Minibinder variants against a Pogseptimavirus tail protein

The binder covered a mostly β-strand surface of the Pogseptimavirus tail protein: an exposed strand edge, a hydrophobic patch beside it, and nearby acidic side chains. All structures and outcomes here were computed, and none was tested by experiment.

Target sequence, possibly a single domain: MSVLDQKTYDIILEEGADFGLRLRLKETELQCTQHPVTGNDENCVEVETPINLTYQEFTGSIADSLEDSATDIGSFTFQKTDAVNGVVDMSLGRAEVTAMLPYAQPTRDKYSPRIRFLGYYDVLVRDTQSDVVTRIMQGKVYFSDGVV

Starting binder: MITEKELKKLLKKRLKEIRKEYKDDKDYIISIGYFFDKSKGKAGFLILVYSKKTGELTIYYRKVKKV

Computed backbone of the complex, before any changes:
């Protein structure tokens, strides 16, 4: 399985704070009838099914560039809190967040000078039965300086 | 059998419809990509929906029919 478009979800880490993001993975399909004359889709109903994550293993890492020579900044922890129903928690502890501070650099991507660019991340899922790897998330990681 | 290039063209045509369905608003942040799973004969959109209210990210594999 592969993702053909590089649309992204960007992450902002907060200085001195834990990071946590609950992921819910679902399949969805639009089921329609066909108009008997035109063949156009009609009476469409969206069907959702949670994805069973029992045999899915998650990895996510942050790097300072998209190049092969990129420096590894850190890795997210994943815990499948409800694998059968498609729920996995993605996290960094505040000590890990603090350790990434030296990699953060000024950026013009955000208006606030307190927000710095940290790097790029992705999240990969490996199906342990087929060994197929899929990138389900990617984006930029920013670091927000604390007030206190 | 459809090639990856032909599938990509088909999905880009459908993208306008999907973007009407999934728009950013005060409660949600939306990101849309494609997926293609050759081994299972499945293809479609990978739709990331962040809820500002719950703080959760839902990731949809939105399948499309092959022609």
């Amino acid at each position: 399985m592969s993702v053909l478009d590089q649309k992204t979800y960007d992450i902002i880490l907060e200085e001195g704070a834990d990071f946590g993001l609950r992921l819910r993975l679902k399949e969805t399909e639009l089921q329609c009838t066909q108009h008997p004359v035109t063949g156009n889709d009609e009476n469409c109903v969206e069907v959702e099914t949670p994805i069973n994550l029992t045999y899915q293993e998650f990895t996510g890492s942050i790097a300072d560039s998209l190049e092969d020579s990129a420096t590894d900044i850190g890795s997210f922890t994943f815990q499948k809190t409800d694998a059968v129903n498609g729920v996995v928690d993605m996290s960094l502890g505040r000590a890990e967040v603090t350790a990434m501070l030296p990699y953060a650099q000024p950026t013009r991507d955000k208006y606030s000078p307190r927000i710095r660019f940290l790097g790029y991340y992705d999240v990969l899922v490996r199906d342990t039965q087929s060994d197929v790897v899929t990138r389900i998330m990617q984006g930029k990681v920013y670091f927000s300086d604390g007030v206190v | 059998m459809i090639t990856e290039k032909e599938l990509k063209k088909l999905l880009k045509k459908r993208l306008k419809e999907i973007r009407k369905e999934y728009k950013d608003d005060k409660d949600y942040i939306i990101s849309i990509g494609y997926f293609f799973d050759k081994s299972k004969g499945k293809a479609g959109f990978l739709i990331l929906v962040y809820s500002k209210k719950t703080g959760e990210l839902t990731i949809y594999y939105r399948k499309v029919k092959k022609v």

The 67-residue binder had a helix and three strands, the third paired with the target's edge at Arg22 to Thr28. Each variant was made from the incumbent, the best design so far, and compared with it. Mutations were always in the binder, and the residues they touched were the target's.

1. The first variant combined Gly33 to Asp, Tyr34 to Phe, Ile59 to Met and Tyr61 to Met. Gly33 had no steady partner, Tyr34 paired with Leu4, Ile59 touched Leu25 and Met137, and Tyr61 touched Glu27 and Ile51. Predicted binding was worse. Both methionines kept the strand pairing and Asp33 formed a salt bridge with Lys7, but Phe34 lost the backbone bond to Leu4, possibly loosening that end.

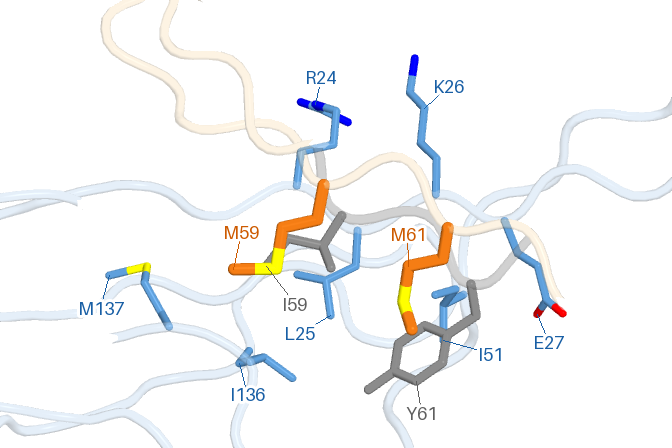
Ile59 to Met and Tyr61 to Met near target Leu25, Ile51 and Met137, with old side chains gray, new ones orange and target residues blue. Only one of the repeated predictions is pictured each time, with dashes for its possible hydrogen bonds; only those that persist from model to model count as bonds in the text.

2. Ser31 to Glu replaced a first-strand residue that touched Thr8 and hydrogen-bonded to its backbone. The modelled interaction was disfavoured. Glu31 still touched Thr8 but lost the bond, and its length and charge may have fitted poorly there.

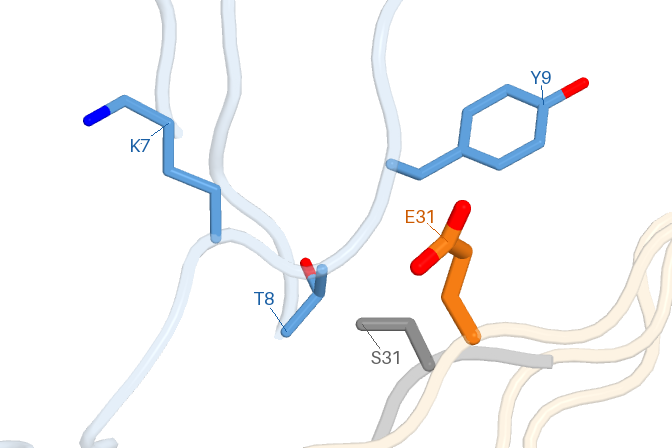
Ser31 to Glu beside target Lys7, Thr8 and Tyr9.

3. Leu57 to Phe, Tyr61 to Phe, Arg62 to Ser and Lys63 to Ser all altered the third strand. Leu57 lay against Leu21, Leu23 and Met137, Tyr61 touched Glu27 and Ile51, and salt bridges linked Arg62 to Glu46 and Lys63 to Glu27 and Glu29. The predicted interface became weaker. Both phenylalanines found hydrophobic partners, but the serines gave up the salt bridges, a plausible cause.

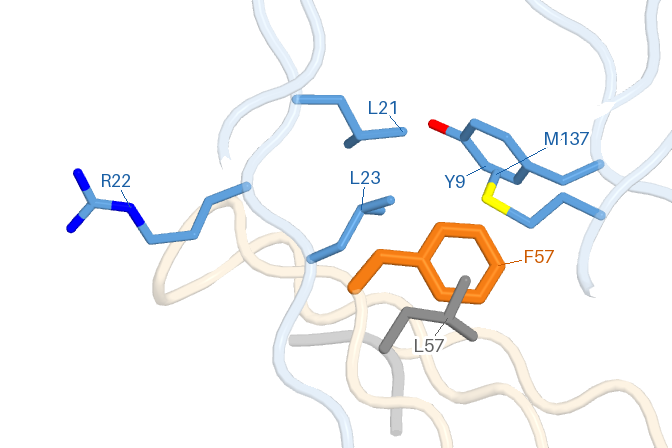
Leu57 to Phe among target Tyr9, Leu21, Leu23 and Met137.

4. Leu48 to Lys changed a second-strand residue that only grazed Tyr9, Ile136 and Met137. In silico, affinity declined relative to the incumbent. Lys48 hydrogen-bonded to the Ile136 backbone, but placing a charge beside hydrophobic residues probably cost more than the bond returned.

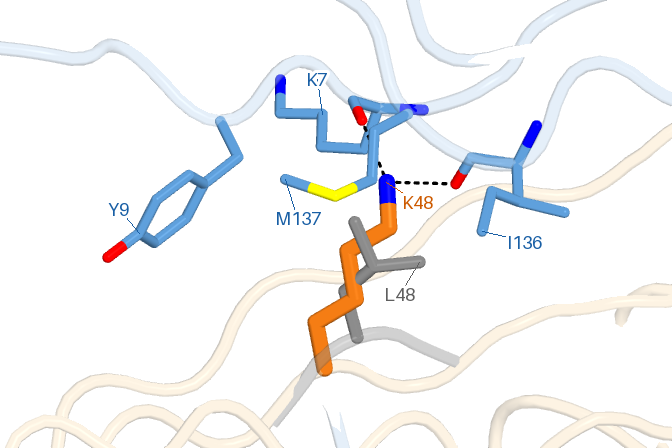
Leu48 to Lys near target Tyr9, Ile136 and Met137.

5. Phe36 to Lys, Leu46 to Met, Leu57 to Phe and Arg62 to Pro came together. The old residues respectively paired with Ser2, touched Ile136, occupied the hydrophobic patch and bridged to Glu46. Modelling suggested a large loss of affinity, and no reliable complex emerged. Phe57 had docked in variant 3, so suspicion fell more on the others, notably proline, which cannot donate a strand's backbone hydrogen bond.

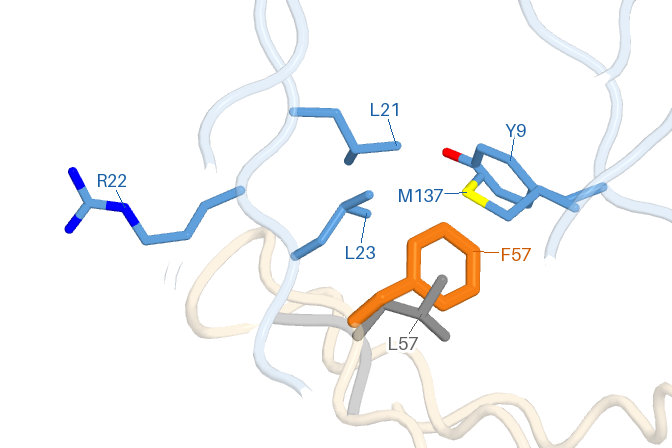
Leu57 to Phe with target Tyr9, Leu21, Leu23 and Met137.

6. This variant carried Leu48 to Phe, Leu57 to Val, Ile59 to Thr and Tyr60 to Arg. Leu48 skimmed the hydrophobic patch, Leu57 and Ile59 covered it, and Tyr60 touched Lys26, Thr28 and Glu48. Predicted binding was far worse, with no dependable placement of the binder. Shrinking both 57 and 59 may have left the patch underfilled, though neither change was isolated.

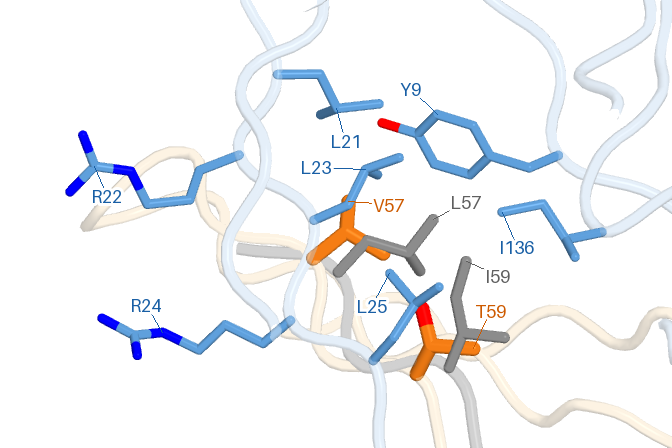
Leu57 to Val and Ile59 to Thr near target Leu21, Leu23 and Leu25.

7. Leu57 to Tyr alone changed the residue nestled against Leu21, Leu23 and Met137. The computed interaction was strongly disfavoured, and the binder's position became uncertain. Since phenylalanine had been accommodated once, the likely problem was the hydroxyl, which added length and polarity in a hydrophobic site.

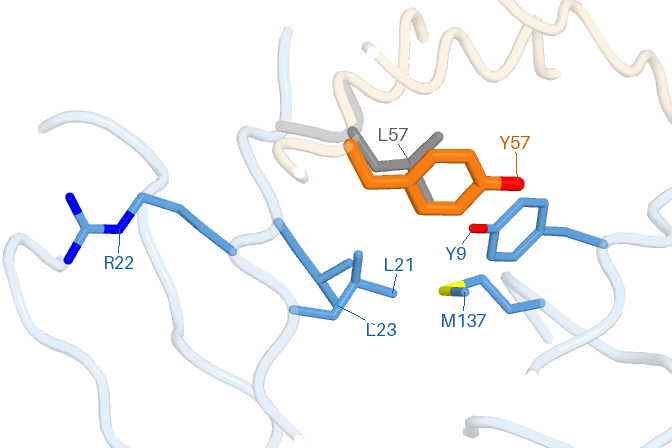
Leu57 to Tyr among target Tyr9, Leu21, Leu23 and Met137.

8. Glu4 to Asn shortened a helix residue that touched the target's Leu4. The predicted interface became neither stronger nor weaker, and the incumbent stayed. Asn4 had no steady partner and the binder's Tyr34 lost its bond to Leu4, suggesting that these peripheral contacts mattered little.

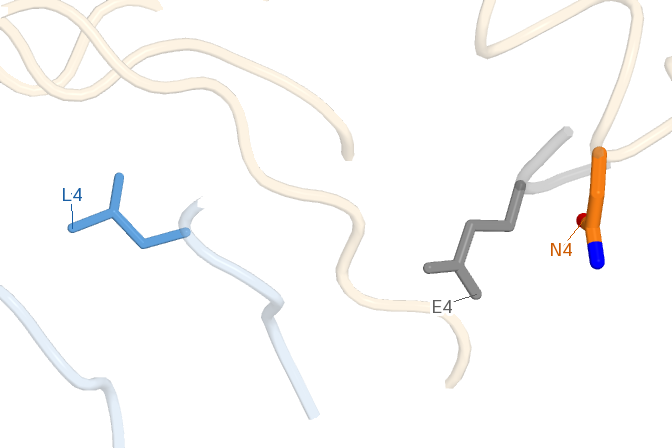
Glu4 to Asn beside target Leu4.

9. Arg62 to Ala replaced the third-strand side chain that bridged to Glu46. In silico, affinity declined. Ala62 merely brushed Thr28 and the binder shifted, which suggested that the arginine had helped hold it in register.

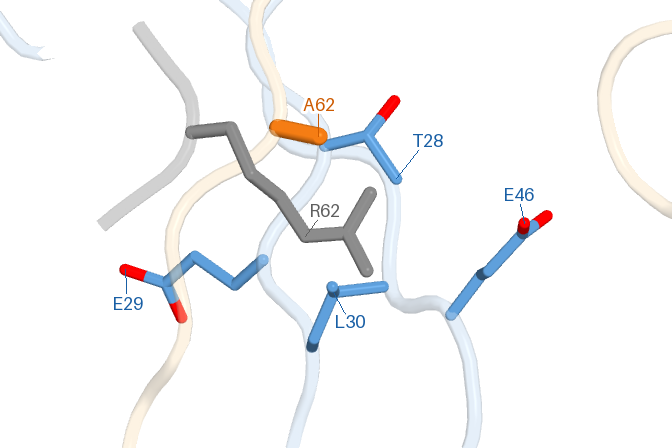
Arg62 to Ala near target Thr28, Glu29 and Glu46.

10. Arg14 to Lys changed a helix residue with no steady target contact. Modelling suggested that the binder gained affinity, and this variant became the incumbent. Lys14 touched Thr28 and formed a salt bridge with Glu48. Arginine had made that bridge in several weaker variants, so the bridge alone did not explain the gain.

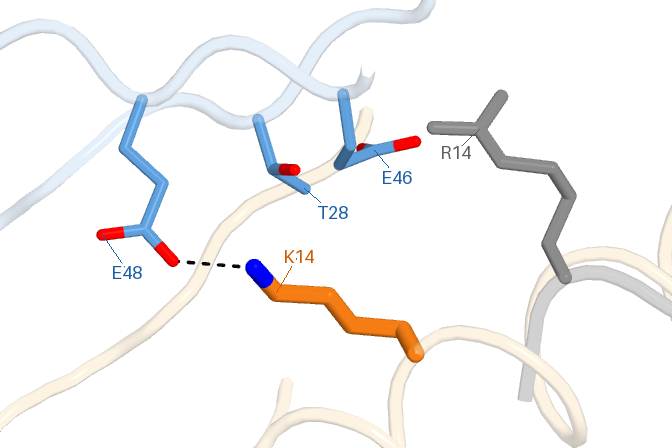
Arg14 to Lys near target Thr28, Glu46 and Glu48, with the old binder laid onto the new pose.

11. Ile32 to Thr, Gly33 to Leu, Lys42 to Arg and Leu57 to Met spanned all three strands. Ile32 paired with Lys7, Gly33 grazed Leu4, Gln6 and Lys7, Lys42 now lacked a steady partner, and Leu57 touched Tyr9, Leu21, Leu23 and Met137. Predicted binding was better, and all four were carried forward. Thr32 added a hydrogen bond to the Lys7 backbone, Leu33 lay along Arg135 to Gln138, Arg42 touched Val132 and hydrogen-bonded to Thr134, and Met57 kept leucine's partners. Broader coverage probably helped, though no single mutation could be credited.

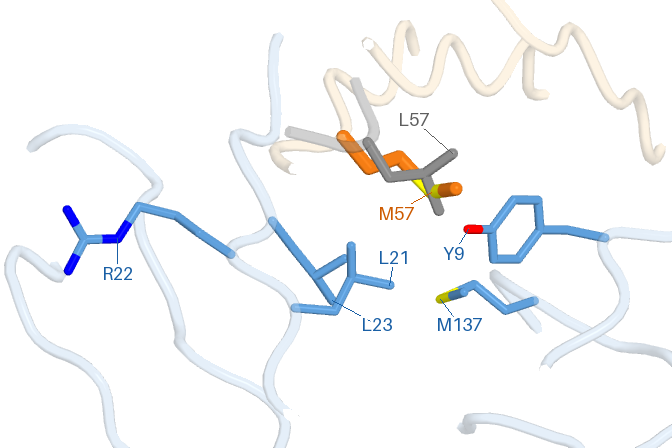
Leu57 to Met among target Tyr9, Leu21, Leu23 and Met137.

12. Met1 to His, Lys12 to Glu, Tyr28 to Ala and Leu48 to Asn came next. Only Leu48 had a steady contact, with Met137. The modelled interaction was favoured, and this variant became the incumbent. Glu12 touched Leu4 from the helix, while His1 and Ala28, both in loops, had no steady partners. Asn48 bonded to the Ile136 backbone as lysine had, but without a charge, which may have contributed to the shared gain.

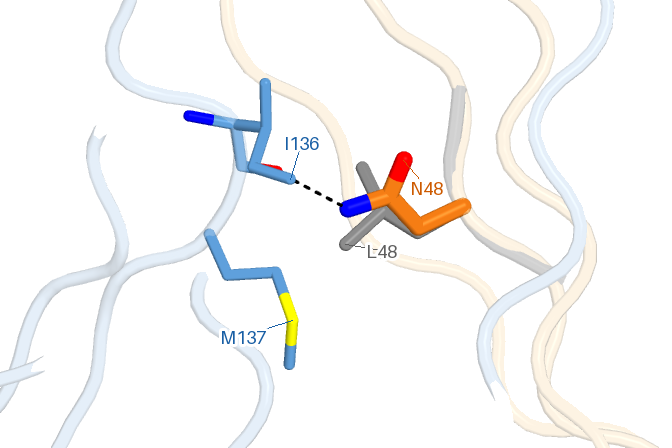
Leu48 to Asn beside target Ile136 and Met137.

13. This variant combined Lys14 to Leu, Phe35 to Tyr, Ser39 to Glu and Thr58 to Val. Lys14 bridged to Glu46 and Glu48, Phe35 touched Thr134, Ser39 had no steady partner, and Thr58 touched Lys26. The predicted interface was about as strong, so nothing was adopted. Val58 kept its contact, Tyr35 drew back, and Glu39 remained free. Leu14 touched Leu30 and Glu46, and tighter helix packing may have offset the lost salt bridges.

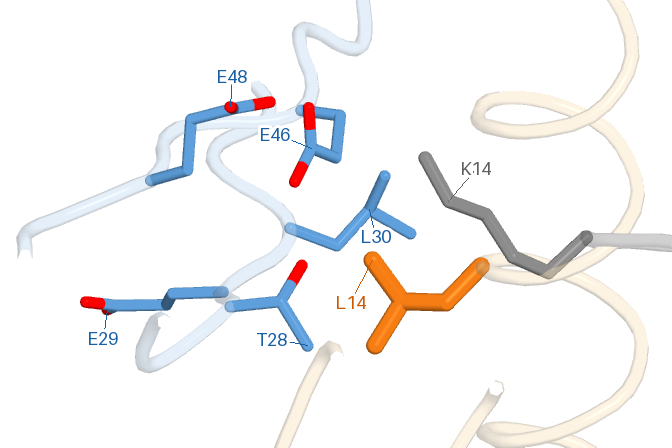
Lys14 to Leu near target Leu30, Glu46 and Glu48.

14. Ser31 to Ala removed the hydroxyl from a residue now resting on Thr8 and Tyr9 without its earlier hydrogen bond. In silico, affinity was on par with the incumbent, which stayed. Ala31 kept both contacts, so small size apparently sufficed.

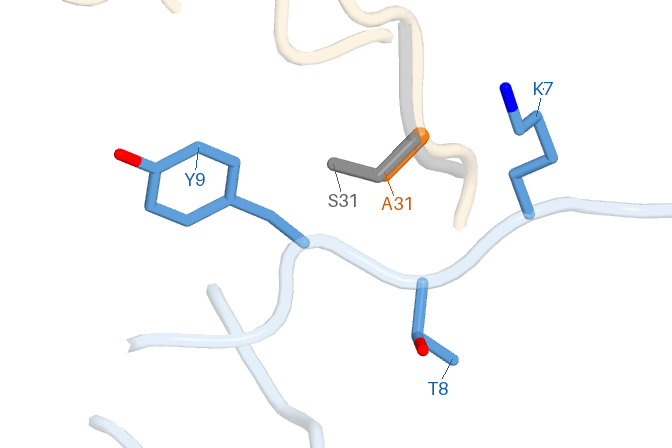
Ser31 to Ala beside target Thr8 and Tyr9.

15. Leu11 to Met changed a helix residue that scarcely reached Leu4. Modelling suggested that the binder retained its affinity, and the mutation was not adopted. Met11 had no steady partner, consistent with a position outside the main interface.

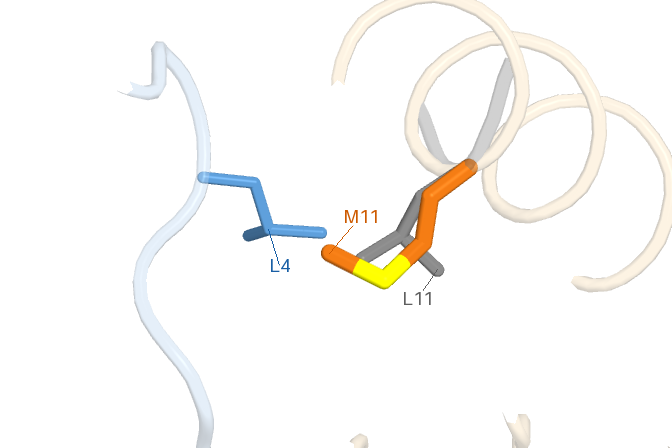
Leu11 to Met near target Leu4.

16. Thr32 to His, Leu33 to Glu, Glu56 to Arg and Met57 to Leu came together. Thr32 paired with Lys7, Leu33 covered Arg135 to Gln138, Glu56 bridged to Arg24, and Met57 filled the hydrophobic patch. Predicted binding was worse, and the binder docked differently. His32 and Glu33 lost those partners, Leu57 lost Leu23, Arg24 and Met137, and Arg56 sat near the like-charged Arg22. Leucine had served at 57 before, so the other three were likelier causes.

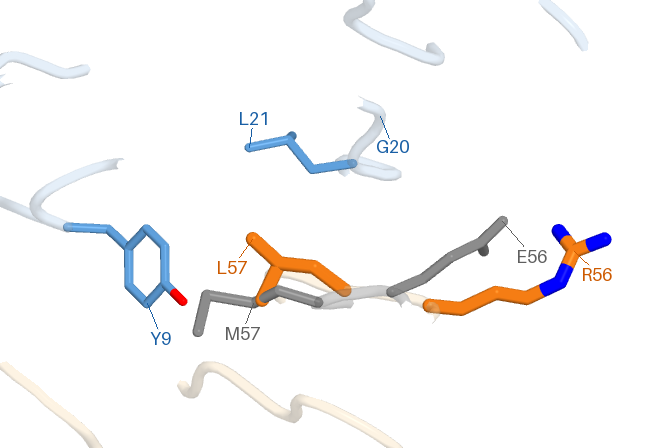
Met57 to Leu and Glu56 to Arg near target Tyr9 and Leu21, with the old binder laid onto the new pose.

The best design was variant 12, which accumulated the mutations of variants 10, 11 and 12 and was predicted to bind far better than the start.

Final binder: HITEKELKKLLEKKLKEIRKEYKDDKDAIISTLYFFDKSKGRAGFLINVYSKKTGEMTIYYRKVKKV

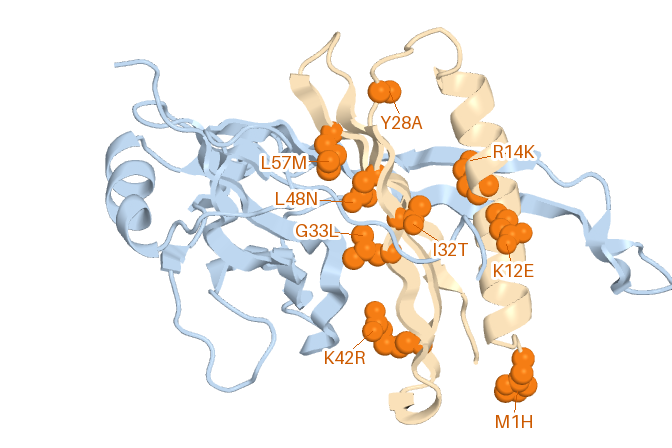
The final complex, with the target pale blue, the binder pale orange, and side chains differing from the start as orange spheres.

The predictions favoured a binder whose residues 57, 59 and 61 paired with the target's edge from Arg22 to Thr28. Methionine or leucine at 57 and isoleucine at 59 suited the hydrophobic patch around the target's Leu21, Leu23, Leu25 and Met137. Arginine at 62 faced the target's Glu46, and glutamate at 56 its Arg24. Lysine at 14 improved on arginine, although its charge appeared replaceable, and position 31 suited a small residue. With evidence only from combined mutations, the predictions also favoured threonine at 32 against the target's Lys7, and leucine at 33, arginine at 42 and asparagine at 48 along its Val132 to Gln138.

The clearest choices to avoid were tyrosine at 57, lysine at 48, glutamate at 31 and loss of Arg62. Acids at 33, arginine at 56 and shrinking 57 and 59 together were also suspect, having appeared only in combinations predicted to bind less well.